Mutations in a nanobody designed against a Chryseobacterium HNH domain protein

The target is an HNH domain-containing protein from the Chryseobacterium group: MNFNSTEKEIIQKYLSKEILDWSDDELKPIRDKIKHTLKVFWQEQCCYCNRGMEDEFDMIIDIEHILPKSKFRDLTFNYMNLSLSCKRCNMKIKKEKIDFIIDILTAKIDFTDKTNYKFIHPNFDVYKANMHYVNATLDDKKFIKYLPKTPKGEFTYTYFSLDRIERSTFNEIQGVNKNLEDNTDSIPLDIFESLNEILKDV

The starting nanobody, numbered sequentially along its chain, is: QVQLVESGGGLVQPGGSLRLSCAASRSGLLFGYMGWYRQAPGKERESVASHNNEEGSKYADSVKGRFTISRDNAKNTVYLQMNSLKPEDTAVYYCTTVALPRPERSWGQGTQVTVSS

Backbone model:
Amino acid sequence: MNFNSTEKEIIQKYLSKEILDWSDDELKPIRDKIKHTLKVFWQEQCCYCNRGMEDEFDMIIDIEHILPKSKFRDLTFNYMNLSLSCKRCNMKIKKEKIDFIIDILTAKIDFTDKTNYKFIHPNFDVYKANMHYVNATLDDKKFIKYLPKTPKGEFTYTYFSLDRIERSTFNEIQGVNKNLEDNTDSIPLDIFESLNEILKDV
Amino acid sequence: QVQLVESGGGLVQPGGSLRLSCAASRSGLLFGYMGWYRQAPGKERESVASHNNEEGSKYADSVKGRFTISRDNAKNTVYLQMNSLKPEDTAVYYCTTVALPRPERSWGQGTQVTVSS
């Protein structure tokens, strides 16, 4: 992402202030450019929980500062520190925390080292290598599950309380076969067969 | 995938200097980050110096004032000038880069720096 000389002046004026207000109206052209660029290069999905936010209001998914601007002022406009997140993951859970960083001193020298992050980094990790998000909905029936594949996936799952997003209402409706144990096999048969083909390649 | 080739390592006396070079195998790549790491025997790898256009150059406290990172964009090469070398600077030094627009990190094979009497 490149800023022209006028945009750079706006950014420098903003960063020179004693108290930074990301909502400042003078910053609007910059915020709009960042958000547009991120939407063009990335799917409209939350970078942490991977839920799709297509056709939602702009206020539901917004610019994410992966390393928070309150603690990493110099990274406020660095494209590699920017992504899109939903308000649940950003404002309710992550906020301005940095407890997902292994070594803060290293982060200040090289914030791009993916091995220094406990969670899946939106820009430096490959999400599907660490975790899959499965969402199947049929009317009022839902199957929503996260499949962590790595320690980063497991940490991300716990850190963002992704268990609270998970749903499995198909089992309660399909009480035709009593299973010896609960498992994912209670998904509707045609959805189950499709998911098995996809998950088989995983 | 970018291949990175380090050079300039070797044996030097305490107080001496070395200049490490790291050449990228492909021209025309845009790098959002270039840097140097080191790993001493029995220790974890640590970041030593970094550079990007937005933040400039940054250094670990242990090398600040003695090491200087620089870049020659025309040659796609990054340098680490190491002055006033100490025995504790003995390590394998690795060049690393993050390419754009989709960030992808590459590592060099490493070059040995040994500081001893």
């Amino acid at each position: 992402m490149n800023f022209n000389s006028t945009e750079k002046e706006i950014i420098q004026k903003y960063l020179s202030k004693e108290i930074l207000d990301w909502s400042d109206d003078e910053l609007k052209p910059i915020r709009d450019k960042i958000k547009h660029t991120l939407k063009v290069f990335w799917q409209e999905q939350c970078c942490y929980c991977n839920r799709g936010m297509e056709d939602e209001f702009d206020m539901i998914i917004d610019i994410e500062h992966i390393l928070p601007k309150s603690k990493f002022r110099d990274l406020t406009f660095n494209y590699m520190n920017l992504s899109l997140s939903c308000k649940r993951c950003n404002m309710k859970i992550k906020k301005e925390k940095i407890d997902f960083i292994i070594d803060i001193l290293t982060a200040k020298i090289d914030f791009t080292d993916k091995t220094n992050y406990k969670f899946i980094h939106p820009n430096f990790d490959v999400y599907k290598a660490n975790m899959h998000y499965v969402n199947a909905t049929l009317d009022d029936k839902k199957f929503i599950k996260y499949l962590p594949k790595t320690p980063k996936g497991e940490f991300t799952y716990t850190y963002f309380s992704l268990d609270r997003i998970e749903r499995s209402t198909f089992n309660e409706i399909q009480g035709v076969n009593k299973n010896l144990e609960d498992n994912t096999d209670s998904i509707p048969l045609d959805i189950f067969e499709s998911l098995n083909e996809i998950l088989k390649d995983v | 995938q970018v291949q990175l080739v380090e050079s300039g390592g070797g044996l030097v006396q305490p107080g001496g200097s070395l200049r490490l070079s790291c050449a990228a195998s492909r021209s025309g790549l845009l790098f959002g980050y270039m840097g140097w790491y080191r790993q001493a025997p029995g220790k974890e790898r640590e970041s030593v110096a970094s550079h990007n256009n937005e933040e400039g150059s940054k250094y670990a406290d242990s090398v600040k004032g003695r090491f200087t990172i620089s870049r020659d964009n025309a040659k796609n090469t990054v340098y680490l000038q190491m002055n006033s070398l100490k025995p504790e600077d003995t390590a394998v030094y690795y060049c690393t880069t993050v390419a754009l627009p989709r960030p992808e990190r590459s590592w060099g094979q490493g070059t040995q720096v040994t500081v001893s009497s």

All structures and effects on binding described here are computed, not measured.

Step 1 introduces Tyr59→Phe, Arg102→Ile, Pro103→Met and Arg105→Gln into the starting nanobody. In CDR2, Tyr59 grazes target Ile109. In CDR3, Arg102 has no stable partner, Pro103 rests on target Met80 and Phe124, and Arg105 forms a salt bridge with target Asp110, hydrogen-bonds to Thr112 and lies against Asp113. The variant scores far below the starting design and cannot be placed reliably on the target. Losing the salt bridge is a plausible cause, since glutamine is uncharged.

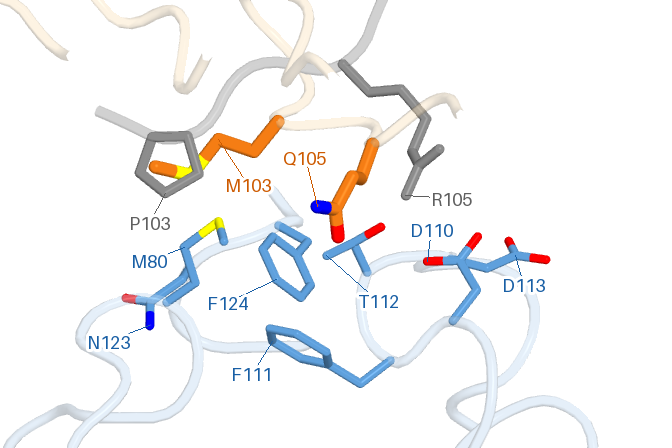
Pro103→Met and Arg105→Gln near target Met80, Asp110 and Phe124, with old side chains gray, new ones orange and target residues blue. Here and below, any dashes link polar atoms that lie close in one sampled model; the discussion ignores those that don't recur across predictions.

Step 2 combines Tyr33→Val, Tyr59→Leu, Arg102→Lys and Arg105→Leu. Tyr33, in CDR1, hydrogen-bonds to target Asp110 and packs against it and Thr112. Predicted affinity is much lower, and no dependable binding mode emerges. Neither Val33 nor Leu105 has a polar side chain, which probably leaves the target's aspartate short of partners.

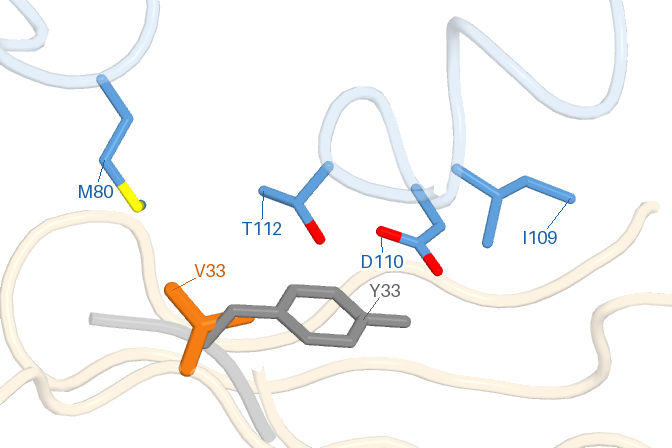
Tyr33→Val, overlaid on the earlier pose, near target Asp110 and Thr112.

Step 3 makes Glu54→His and Glu55→Arg in CDR2. Glu54 hydrogen-bonds to target Asn78, while Glu55 touches target Leu75 and sits near the like charge of Asp74. The pair is predicted to be severely damaging, and the complex is left uncertain. Reversing the charge beside Asp74 might look favorable, so the earlier contacts offer no clear explanation.

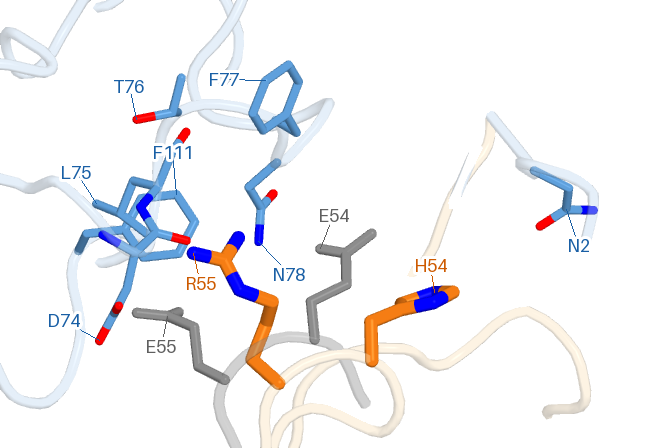
Glu54→His and Glu55→Arg, overlaid on the earlier pose, near target Asp74, Leu75 and Asn78.

Step 4 pairs Leu100→Phe, at a CDR3 residue that lies against target Met80, with Arg105→Thr at the salt bridge. These mutations are expected to hurt greatly, and the model finds no convincing placement. Threonine is short and neutral, so it is unlikely to replace arginine at target Asp110, though the bulkier Phe100 may share the blame.

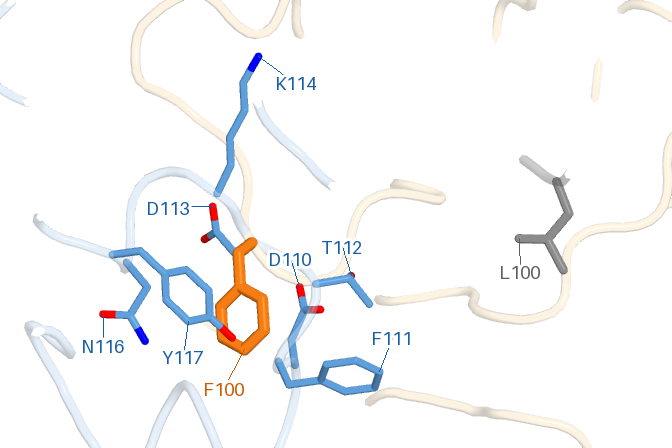
Leu100→Phe, overlaid on the earlier pose, with target Asp110, Thr112 and Asp113.

Step 5 applies Glu55→Ile, Val98→Ser, Leu100→Phe and Arg105→Leu. Val98, in CDR3, sits against target Met80 and Thr112. The design scores well below the running best, again without a trustworthy pose. Removing the salt bridge while altering the nonpolar cover of target Met80 may weaken neighboring parts of the interface at once.

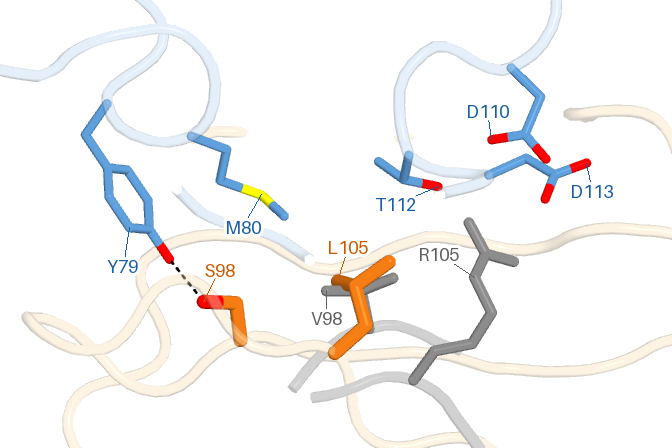
Arg105→Leu and Val98→Ser near target Met80, Asp110 and Thr112.

Step 6 tests Glu55→Val, Lys58→Gln, Leu100→Ile and Pro103→Gln. Lys58, in CDR2, lies along target Ile109, and both Leu100 and Pro103 touch target Met80. Predicted affinity is lower. Val55 now meets target Asp74, Gln58 hydrogen-bonds to that aspartate, and binder Asn52 gains a hydrogen bond to target Asn78. Ile100 stays on Met80, but Gln103 leaves it and touches target Asn123 and Phe124. Reduced nonpolar packing around Met80 and Ile109 may outweigh the new hydrogen bonds.

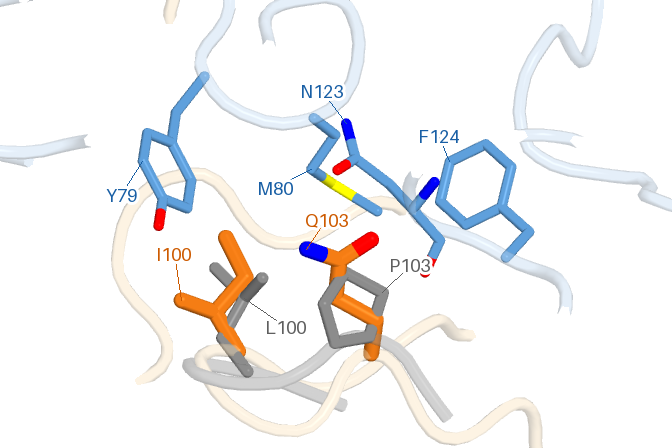
Pro103→Gln and Leu100→Ile near target Met80, Asn123 and Phe124.

Step 7 joins Tyr33→Asn, at the ring covering target Asp110 and Thr112, with Pro101→Val, at a CDR3 residue that brushes target Tyr79. The combination is predicted to be highly damaging and gives no well-defined complex. Asparagine can hydrogen-bond but lacks tyrosine's reach and broad face, and losing the proline may also loosen CDR3.

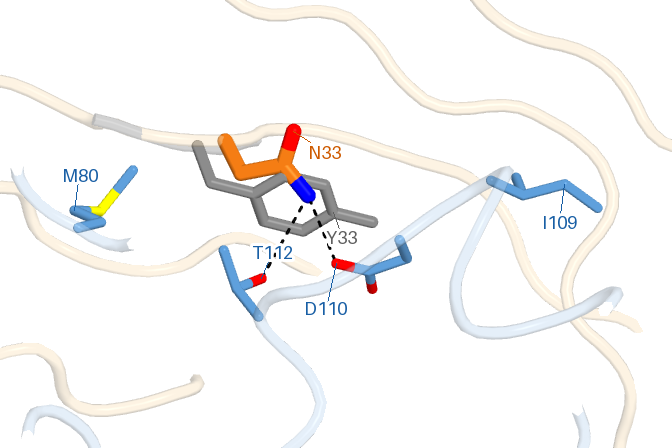
Tyr33→Asn near target Asp110 and Thr112.

Step 8 comprises Gly32→Pro, Glu54→Arg, Val98→Thr and Arg102→Asp. Gly32, in CDR1, only skims target Met80, while Glu54 and Val98 engage target Asn78 and the Met80 patch, respectively. The variant scores below the running best, which is still the starting design. It also docks differently, with Pro32 on target Phe41 and Trp42, Arg54 on Trp42, Thr98 just reaching Phe41, and Asp102 near the target's N-terminus. The move suggests that these residues, as a set, fit the original site poorly.

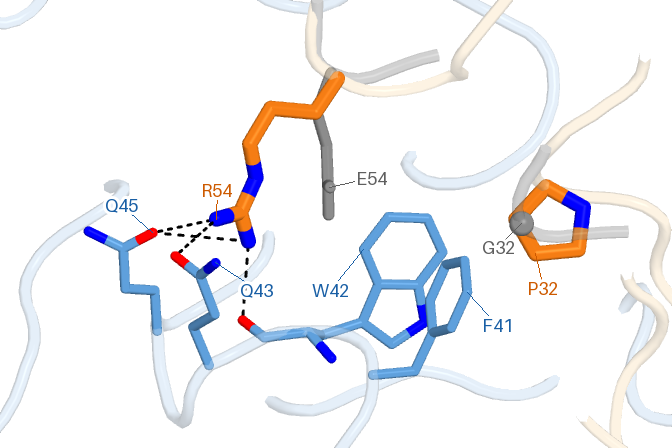
Glu54→Arg and Gly32→Pro near target Phe41 and Trp42, with the old binder overlaid on the variant's pose.

Step 9 makes Gly32→Ala, beside target Met80, and Glu54→Gln, at the hydrogen bond to target Asn78. Predicted affinity is higher, and both mutations pass into the running best. Ala32 lightly touches target Met80 and Thr112. Gln54 stays against Asn78 and hydrogen-bonds to the backbone of target Phe77. Binder Glu55 adds contacts with target Asp74 and Asn78, while Tyr33 loses its hydrogen bond to Asp110. An amide can donate hydrogen bonds where a carboxylate cannot, and alanine may steady CDR1, but their contributions cannot be separated.

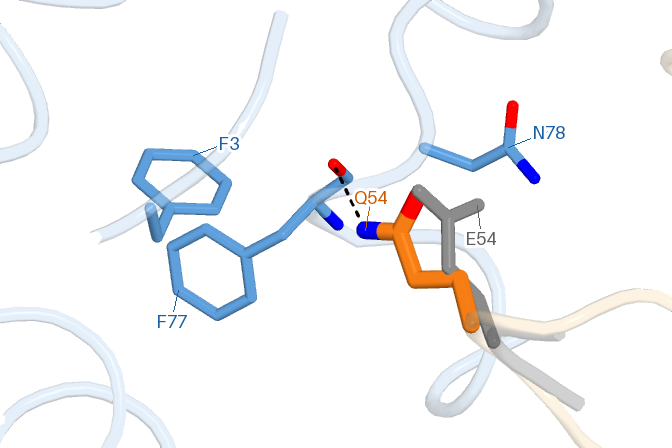
Glu54→Gln near target Phe77 and Asn78.

Step 10 introduces Tyr33→His and Arg105→Tyr, changing residues that both contact target Asp110 and Thr112. The result scores far below the new running best. His33 hydrogen-bonds to Asp110 and also touches target Met80 and Phe111, while Tyr105 rests on Thr112 and Asp113 with no salt bridge. Despite some added packing elsewhere, binder Leu100 and Pro103 lose Met80, and Ser50 loses its packing on target Ile109. A neutral hydrogen bond seems a poor exchange for the ion pair and these contacts.

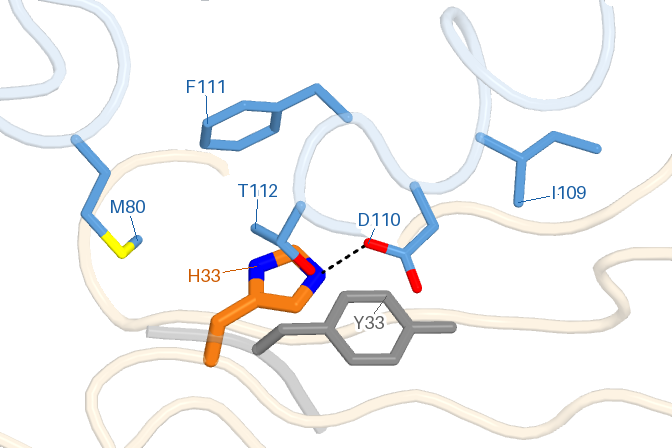
Tyr33→His near target Met80, Asp110, Phe111 and Thr112.

Step 11 combines Tyr33→Arg, Ser50→Ala, Glu55→Gln and Leu100→Ile. Ser50, in CDR2, packs against target Ile109 and hydrogen-bonds to its backbone, Glu55 touches target Asp74, Leu75 and Asn78, and Leu100 lies on Met80. The set is expected to hurt badly, and its position on the target is unresolved. Alanine lacks serine's hydroxyl, and a further positive charge near target Asp110 may not make up for the aromatic ring.

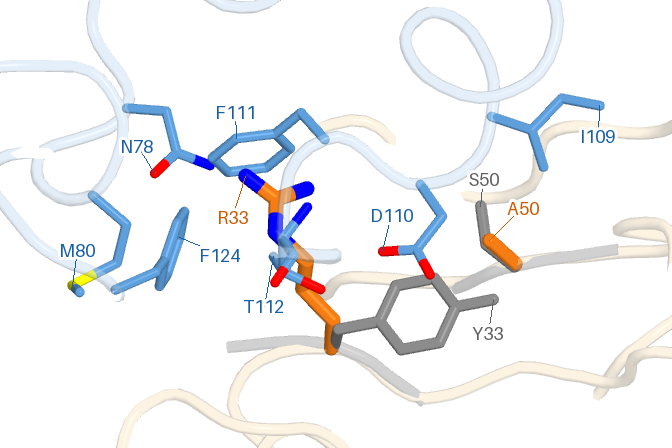
Tyr33→Arg and Ser50→Ala, overlaid on the earlier pose, near target Ile109, Asp110 and Thr112.

Step 12 applies Tyr33→Trp, Asn52→Asp, Glu55→Val and Pro103→Leu. Tyr33 covers target Asp110 and Thr112, Asn52 in CDR2 has no steady partner, Glu55 lies near target Asp74 and hydrogen-bonds to Asn78, and Pro103 touches target Met80 and Phe124. The combination is predicted to be advantageous and becomes the running best. Trp33 keeps the tyrosine's partners, Asp52 hydrogen-bonds to Asn78, Val55 packs on Asp74, and Leu103 spans Met80, Asn123 and Phe124. Binder Ala32 settles onto Met80 as Leu100 leaves it, and Gln54 reaches target Tyr79. Broader nonpolar surfaces and less repulsion at Asp74 could both contribute. Val55 was also present in the lower-scoring step 6, so it does not ensure a gain.

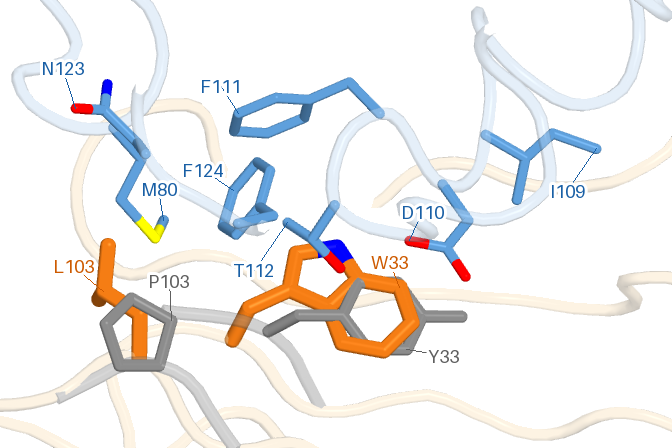
Tyr33→Trp and Pro103→Leu near target Met80, Asp110, Thr112 and Phe124.

Step 13 tests Ser50→Gln, Asp52→Lys, Tyr59→Arg and Leu103→Ile. Ser50 and, faintly, Tyr59 contact target Ile109, Asp52 bonds to target Asn78, and Leu103 covers the patch around target Phe124. Predicted affinity is far lower, with no credible pose. The longer side chains at positions 50 and 52 may disrupt short-range hydrogen bonds, and Lys52 cannot accept one as aspartate does.

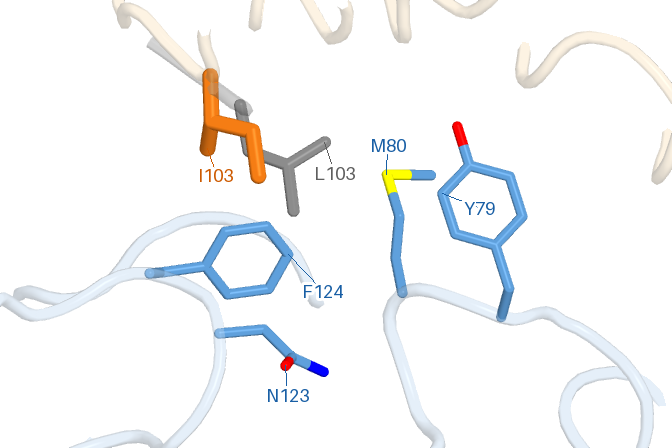
Leu103→Ile, overlaid on the earlier pose, near target Met80, Asn123 and Phe124.

Step 14 pairs Ala32→Tyr, against target Met80, with Arg105→Gly, at the polar contacts to target Asp110 and Thr112. The pair is predicted to be very damaging, and the model settles on no clear arrangement. Glycine removes the charged side chain entirely, and tyrosine may be too large for the space beside Met80.

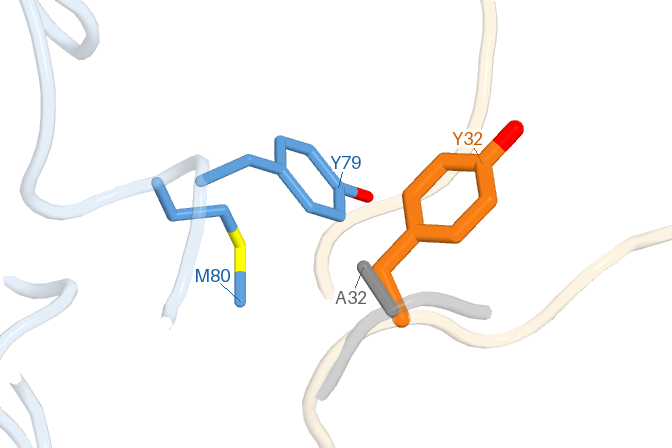
Ala32→Tyr, overlaid on the earlier pose, near target Tyr79 and Met80.

Step 15 makes Ser50→Thr, at the contact with target Ile109, and Leu100→Phe, at a residue now resting on target Tyr79. The variant scores below the running best and is set aside. Thr50 keeps the backbone hydrogen bond, but Phe100 finds no stable partner. Binder Ser47 and Lys58 lose Ile109, and Gln54 loses Tyr79, although it bonds to target Phe77 and Trp33 gains Met80. The extra methyl may crowd the residues around Ile109, and the phenyl ring may fit less well than leucine.

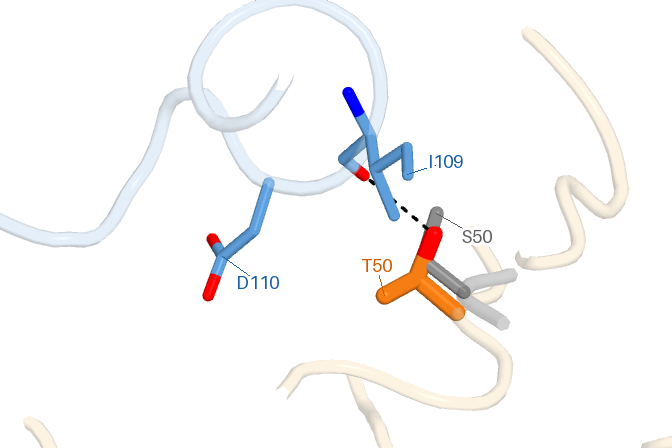
Ser50→Thr near target Ile109 and Asp110.

The best design overall comes from step 12 and carries Gly32→Ala, Tyr33→Trp, Asn52→Asp, Glu54→Gln, Glu55→Val and Pro103→Leu. It scores far above the starting nanobody, and its interface is predicted with confidence.

Its sequence is: QVQLVESGGGLVQPGGSLRLSCAASRSGLLFAWMGWYRQAPGKERESVASHDNQVGSKYADSVKGRFTISRDNAKNTVYLQMNSLKPEDTAVYYCTTVALPRLERSWGQGTQVTVSS

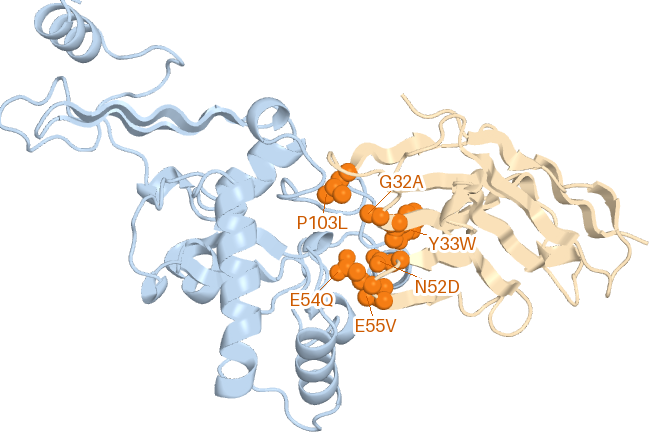
The final complex, with the target pale blue, the binder pale orange and side chains that differ from the start shown as orange spheres.

The predictions favor a binder that surrounds the target loop bearing Asp110 and Thr112. Binder Arg105 supplies a salt bridge and hydrogen bonds, framework Tyr37 hydrogen-bonds to Asp110, and a large aromatic residue at position 33 packs over the loop. Every variant lacking Arg105, or carrying Val, Asn, His or Arg at position 33, scores far below the running best. These changes are best avoided, although none is tested alone.

At target Ile109, the models favor a small hydroxyl side chain at binder position 50, flanked by Ser47 and Lys58. In the final design, that lysine also pairs with target Asp74 and bonds to the Lys108 backbone. Target Asn78 suits hydrogen-bonding partners such as Asp52 and Gln54, with neutral Val55 beside Asp74, whereas variants with a positive charge at binder position 52, 54 or 55 all score lower. The nonpolar patch of target Tyr79, Met80 and Phe124 is best matched by a small Ala32 and leucines at positions 100 and 103. The predictions disfavor the combinations that place proline or tyrosine at position 32, or phenylalanine or isoleucine at position 100.